The target was a response regulator from Micromonosporaceae.

Target sequence: MALIMVVDDDVDVRDLIELTLRTDGHDVLSANDAPEALTAMRENQPDLLVTDQMMPGMTGLELIRAMREDHTIAEIPVILLTGADKHRDLFSVDRWLEKPFSPARLRSHVQALLNRSASHRS

Starting minibinder sequence: MSPPGQALYDVWWEAMRLGSHEERLALYRRNLDVFRAAEPELEALDRRRRRGPEAAPAMSGDDVALLFMYDQYRRLQ

Predicted structure:
């Protein structure tokens, strides 16, 4: 069980992600843009971020860069939701997930990142 | 997922490429036959969910997708 931040400007996609994660017993914070997400992450210190790449204003990669500059949230692992095109700067992302995606694939990425916790495995 | 279930999930993702709620609703309405074809599987899964936590604890990713689609379909009724 973890606290997961979900950022997507599309409420329908966000609802699918929330159902997927809550079904596994996780708590979910939601935001519809990157500034809202940064505020929520600073206040709540989630264990993992799932963010869309293509958002109005600030993109998912720009959100990740802003996170990494803030030492209180810099180490939160990230899953980036992308369209068909891969971005050149994928090295800054722990995992990525192409749309359309299955809930099974999302669960697998979440479990993999949570299992990397220093308290459980080397 | 069954072929009808997969077809429904594909329609939903097609709708996510549309920018407006109205466009998405129009697409769903043009594809009601796809929803109806999947309905027996959706209803069976919903009945299984409603039996309680012991009947539902091992929900697969396909189960999650189908239940999400069932909830979307009921909003159209």
């Amino acid at each position: 069980m973890a606290l997961i931040m979900v950022v997507d400007d599309d409420v329908d996609v966000r609802d699918l992600i929330e159902l997927t994660l809550r079904t596994d017993g996780h708590d979910v914070l939601s935001a519809n843009d990157a500034p809202e997400a940064l505020t929520a992450m600073r206040e709540n210190q989630p264990d993992l971020l799932v963010t869309d790449q293509m958002m109005p204003g600030m993109t998912g990669l720009e959100l990740i860069r802003a996170m990494r500059e803030d030492h209180t949230i810099a180490e939160i692992p990230v899953i980036l939701l992308t369209g068909a095109d891969k971005h050149r700067d994928l090295f800054s992302v722990d995992r990525w997930l192409e749309k359309p995606f299955s809930p099974a694939r999302l669960r697998s990425h979440v479990q993999a990142l949570l299992n990397r916790s220093a308290s459980h495995r080397s | 997922m069954s072929p009808p279930g997969q077809a429904l999930y594909d329609v939903w993702w097609e709708a996510m490429r549309l920018g407006s709620h109205e466009e998405r609703l129009a697409l769903y309405r043009r594809n009601l036959d796809v929803f109806r074809a999947a309905e027996p599987e959706l209803e069976a899964l919903d009945r299984r969910r409603r039996r309680g936590p012991e009947a539902a604890p091992a929900m697969s990713g396909d189960d999650v997708a189908l239940l999400f689609m069932y909830d979307q379909y009921r909003r159209l009724q």

Every structure here was a computed model of target and binder together, and every outcome a prediction, not a measurement.

The first step made three substitutions in the binder, Met59Thr+Ala65Gly+Phe68Tyr. Met59, in a loop, had hydrogen-bonded through its backbone to target Arg107. In helix 4, Ala65 had rested on target Pro103, and Phe68 on target Asp15, Leu16 and Leu19.

The variant scored above the start and became the running best. Thr59 kept the backbone bond and also lay against target Thr23, while Gly65 only grazed Pro103 and Tyr68 let go of Leu19. The whole binder shifted: its His21 and Trp13 gained contacts, and its Tyr9 and Trp12 lost some. With so much moving, this comparison could not single out a cause.

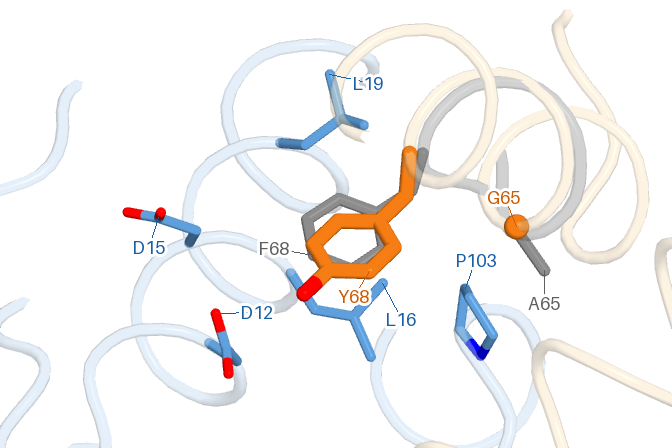
Binder Phe68Tyr and Ala65Gly, with old side chains gray, new ones orange, and target Asp12, Asp15, Leu16, Leu19 and Pro103 blue. In every panel, a dashed line is a polar contact in that particular model; the text counts only contacts that most of the models share.

Next, Gly65Ala restored the alanine where glycine had been brushing target Pro103. This scored above the running best and was carried forward. Contact with Pro103 remained faint, so the interface offered no explanation. Alanine favors a helix more than glycine does, and may have steadied helix 4.

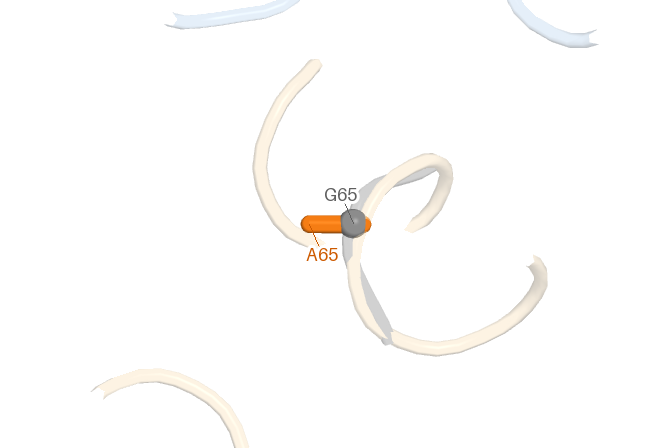
Binder Gly65Ala, with no target residue near enough to be drawn.

Then came Arg24Asn+Ala65Tyr+Arg75Gln. Arg24, in binder helix 2, had formed salt bridges with target Asp10 and Asp12. In helix 4, Ala65 had skimmed target Pro103, and Arg75 had paired with target Asp15.

The result scored far below the running best, and the binder could not be placed reliably on the target. Removing two positive charges from an acidic patch was a plausible cause, as was putting a large ring where a methyl group had been.

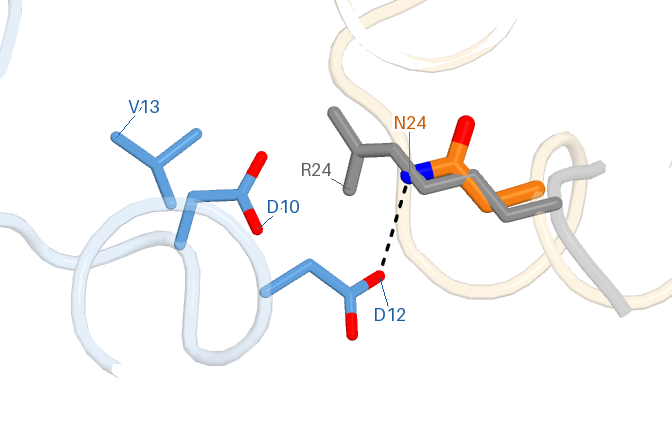
Binder Arg24Asn beside target Asp10, Asp12 and Val13.

Arg24Asp changed only the arginine that bridged target Asp10 and Asp12. It scored far below the running best, with no dependable model of the complex. A negative side chain facing two negative partners would be expected to turn attraction into repulsion.

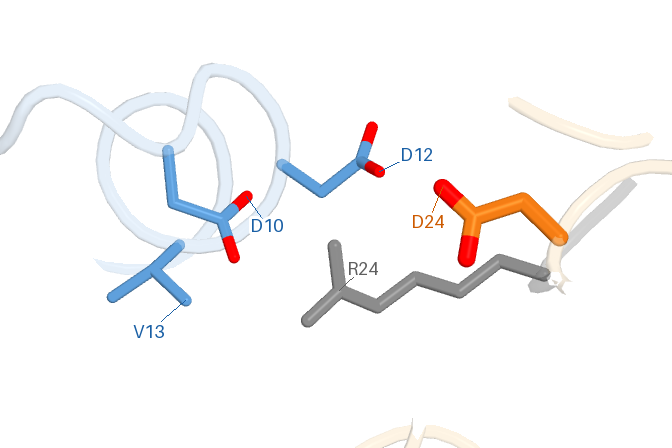
Binder Arg24Asp, laid onto the earlier design's pose, with target Asp10, Asp12 and Val13.

Arg24Asn+Arg49Lys replaced that same bridging arginine and another in helix 2, which had lightly touched target Leu19. The pair scored below the running best. Lys49 stayed at the edge of Leu19, while Asn24 made a hydrogen bond to Asp12, probably a poor exchange for the salt bridges. The drop was milder than in the earlier step containing Asn24, suggesting that Ala65Tyr, Arg75Gln or both had added to the damage there.

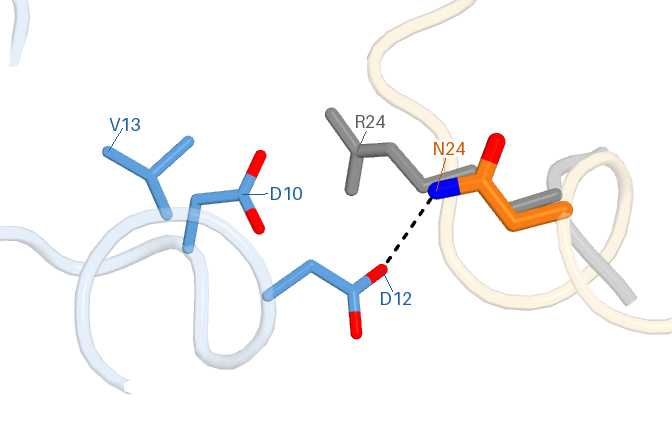
Binder Arg24Asn, shown with target Asp10, Asp12 and Val13.

In Arg24Ser+Ser60Asn, the partner of target Asp10 and Asp12 changed along with a loop serine on the fringe of target Arg107. This design scored far below the running best. Asn60 was just as peripheral, and Ser24 scarcely reached Asp12. Binder Met16 settled against target Leu16, but that apparently could not make up for a short, uncharged side chain at position 24.

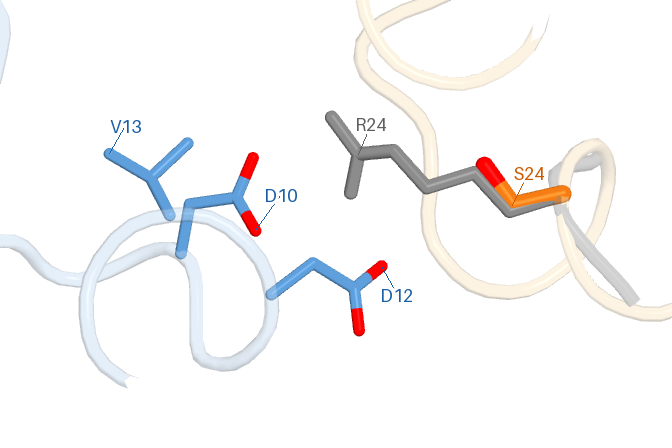
Binder Arg24Ser near target Asp10, Asp12 and Val13.

The following step was Trp12Ile+Tyr68Leu+Arg75His. Trp12, in binder helix 1, had lain against target Leu16 and Pro103. Tyr68 had covered target Asp15 and Leu16, and Arg75 had made its salt bridge to Asp15.

Together they scored far below the running best and gave no trustworthy binding arrangement. Two aromatic side chains around Leu16 were gone, and histidine is mostly uncharged at neutral pH. Any of these changes could have mattered.

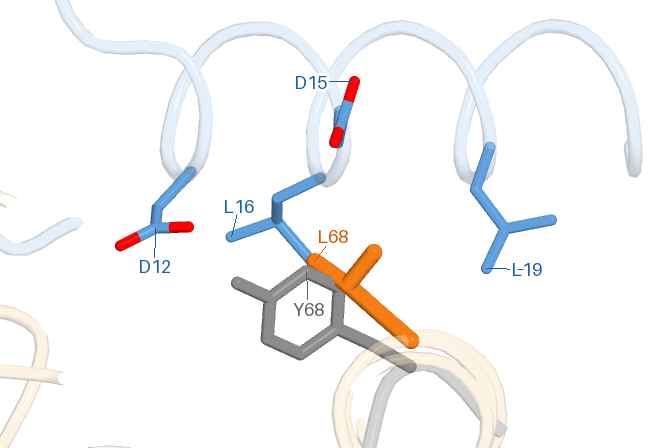
Binder Tyr68Leu with target Asp12, Asp15, Leu16 and Leu19.

Arg24Trp put a large aromatic group where arginine had met target Asp10 and Asp12. It scored far below the running best, and the binder's placement was uncertain. Arginine had pressed against Asp12 as well as pairing with it, but bulk without charge seemed to be no replacement.

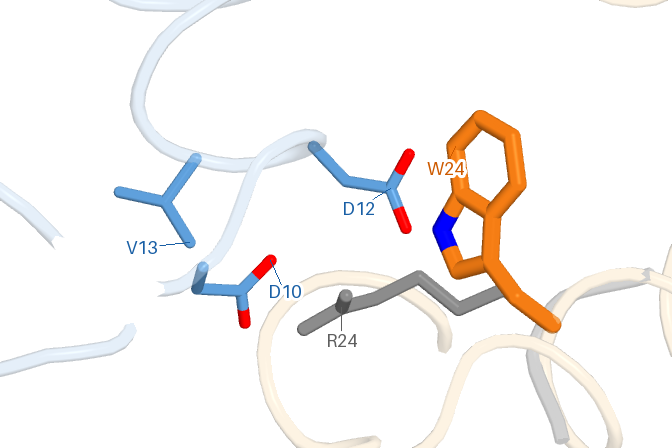
Binder Arg24Trp, superimposed on the earlier design's pose, with target Asp10, Asp12 and Val13.

Met16Phe altered a helix 1 residue in marginal contact with target Leu16 and Pro100. The variant scored about level with the running best, so methionine stayed. The ring did lie against target Asp12, Val13 and Leu16, but the added contact brought no predicted advantage. Perhaps covering a charged aspartate offset the extra nonpolar burial.

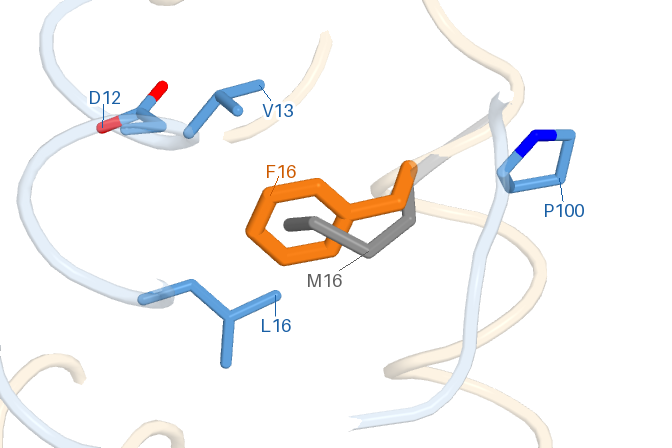
Binder Met16Phe among target Asp12, Val13, Leu16 and Pro100.

Tyr68Phe took the hydroxyl off the ring that sat on target Asp15 and Leu16. It scored above the running best and replaced it. Phe68 kept both contacts and added target Asp12, while binder His21 gained target Val11. The plain ring may have fitted more easily without a polar group to accommodate.

The running best now differed from the start only by Met59Thr. That isolated the threonine as a benefit, plausibly through its contact with target Thr23.

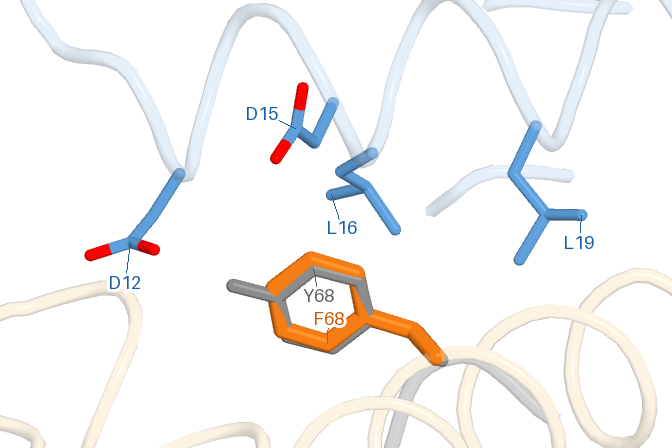
Binder Tyr68Phe against target Asp12, Asp15, Leu16 and Leu19.

With Arg24Gln, a fairly long, neutral amide took over from the arginine paired with target Asp10 and Asp12. The design scored far below the running best, and no convincing complex emerged. Glutamine can donate hydrogen bonds, so the missing ingredient was probably charge, perhaps along with arginine's reach.

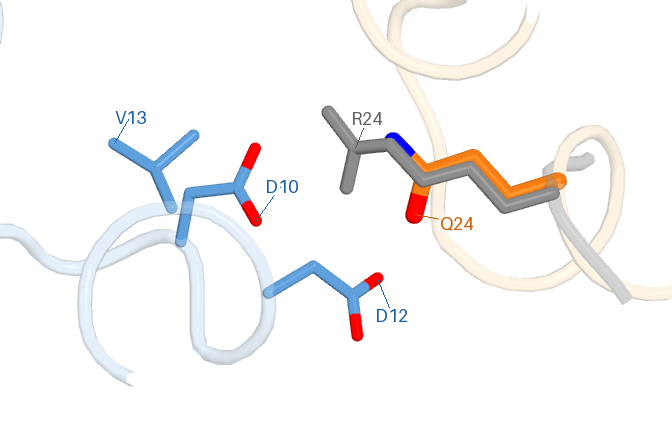
Binder Arg24Gln, placed on the earlier design's pose, with target Asp10, Asp12 and Val13.

Trp12Tyr offered a smaller ring where tryptophan had spanned target Leu16 and Pro103. It scored roughly even with the running best and was not kept. Tyr12 held on to Leu16, gave up Pro103 and hydrogen-bonded to the backbone of target Phe101. Binder Met16 and Ala65 also closed in on target Val13 and Pro103, respectively. The gains and losses seemed to cancel.

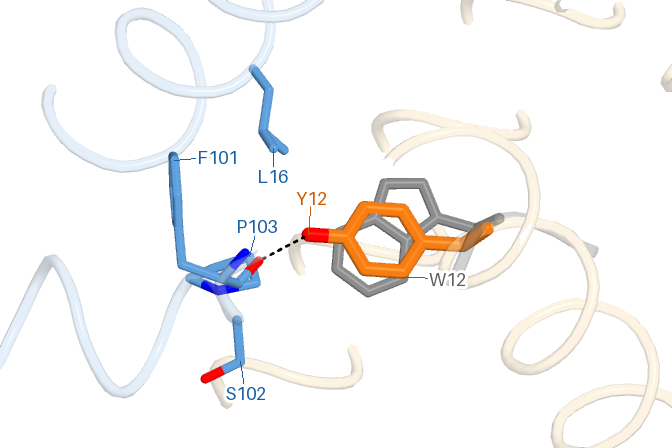
Binder Trp12Tyr with target Leu16, Phe101, Ser102 and Pro103.

His21Phe+Arg24Gly+Thr59Ile involved two regions of the binder. In helix 2, His21 had leaned on target Val11 and Asp12, hydrogen-bonding to the latter, next to the salt bridges of Arg24. In the loop, Thr59 had engaged target Thr23 and Arg107.

This combination scored far below the running best, leaving the mode of binding unresolved. Given the earlier steps, losing Arg24 could have been enough, so little could be concluded about the other two substitutions.

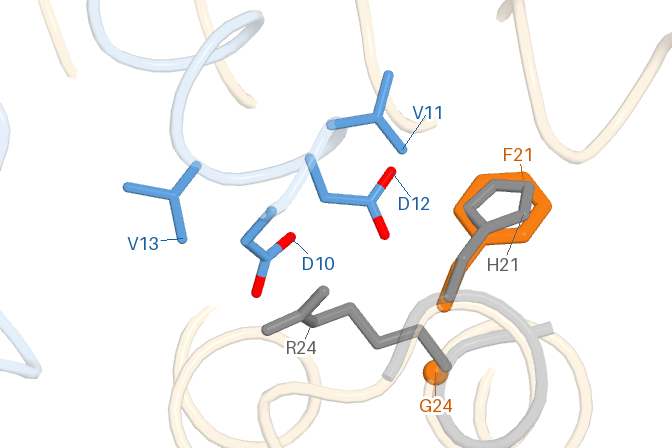
Binder His21Phe and Arg24Gly, laid onto the earlier design's pose, with target Asp10, Val11, Asp12 and Val13.

Ala56Arg changed a helix 3 position that had no consistent contact with the target. It scored about the same as the running best, and alanine remained. Arg56 merely brushed target Thr23, suggesting that an added charge did little without an acidic partner.

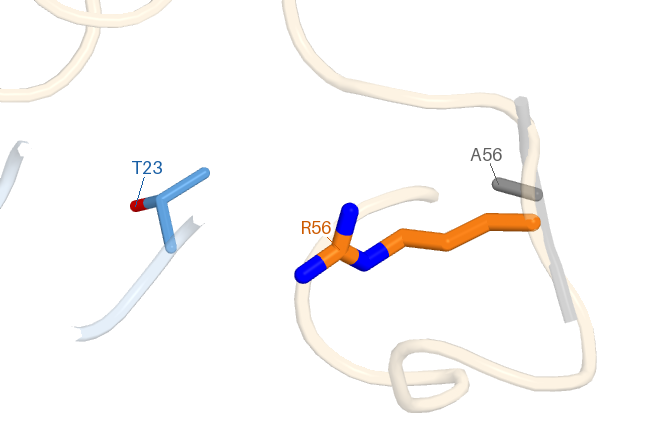
Binder Ala56Arg near target Thr23.

Trp12Phe+Pro57Arg replaced the tryptophan on target Leu16 and Pro103, together with a helix 3 proline that had made no lasting target contact. The pair scored above the running best, and both were carried forward.

Phe12 preserved both of the tryptophan's contacts, Arg57 lay against target Asp24, and binder Ala65 sat more firmly on Pro103. Arginine may have suited that acidic neighbor, although no salt bridge was seen, and removing proline may have changed the local backbone. Neither substitution was tested alone, so the credit could not be divided.

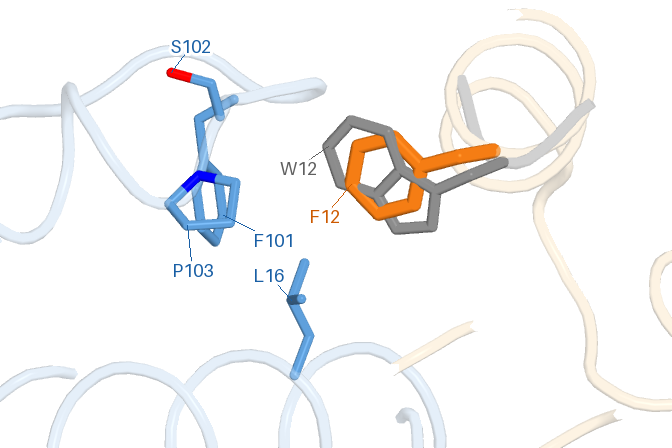
Binder Trp12Phe with target Leu16, Phe101, Ser102 and Pro103.

Ala56Pro+Phe68Lys changed an alanine that now just reached target Thr23, and the ring covering target Asp12, Asp15 and Leu16. It scored below the running best and was dropped. Pro56 made no stable contact, and Lys68 retained only Asp15 and Leu16, without a salt bridge. Binder Arg57 and Ala65 also lost their snug contacts with target Asp24 and Pro103. Lysine may have covered Leu16 less well, or proline may have disturbed helix 3.

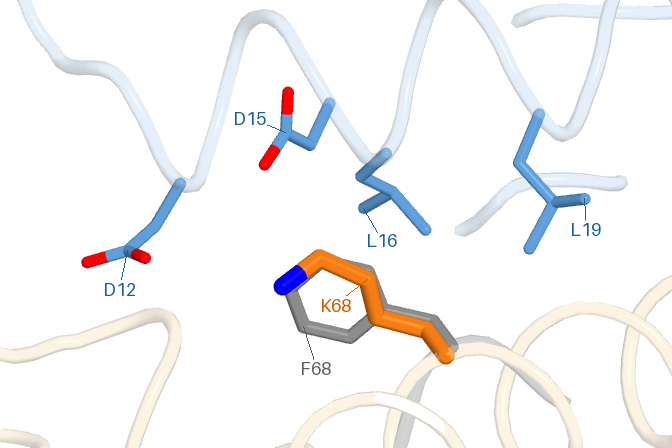
Binder Phe68Lys with target Asp12, Asp15, Leu16 and Leu19.

The best design overall therefore carried Trp12Phe+Pro57Arg+Met59Thr. It scored far above the start, and its interface was predicted with confidence.

Final sequence: MSPPGQALYDVFWEAMRLGSHEERLALYRRNLDVFRAAEPELEALDRRRRRGPEAARATSGDDVALLFMYDQYRRLQ

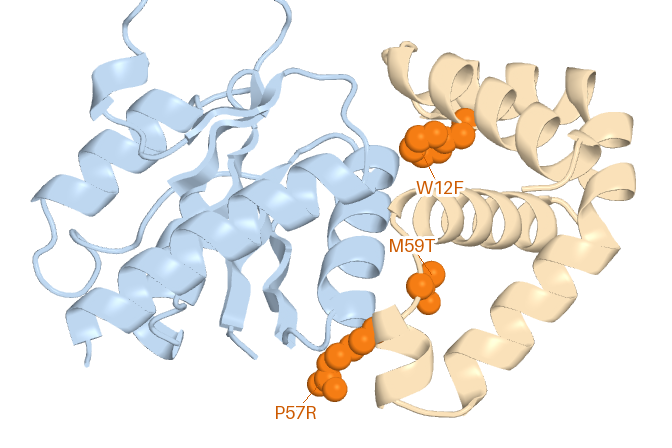
The whole final complex, with the target pale blue, the binder pale orange, and side chains that differed from the start as orange spheres.

So what did this target want from a binder? Most clearly, the predictions favored arginine at binder position 24, facing target Asp10 and Asp12. Every variant that replaced it fell behind, whether the replacement was acidic, polar, tiny or aromatic. Binder His21 on target Asp12 and binder Arg75 on target Asp15 completed this polar patch, though neither was tested alone.

Around target Leu16, the predictions favored aromatic rings at binder positions 12 and 68. Position 12 accepted tryptophan, tyrosine or phenylalanine, while position 68 did best with phenylalanine. Beside target Pro103, binder position 65 preferred alanine to glycine. Two unchanged binder residues supplied further nonpolar surface: Trp13 on the target loop from Pro100 to Ser102, and Val64 on target Leu19, Thr20, Thr23 and Pro103. Toward target Thr23 and Asp24, the models favored threonine at binder position 59 and, less certainly, arginine at 57.

The predictions argued against giving up the salt bridges and, more tentatively, against trading those rings for non-aromatic side chains. They gave no reward for simply adding bulk at binder position 16 or charge at 56.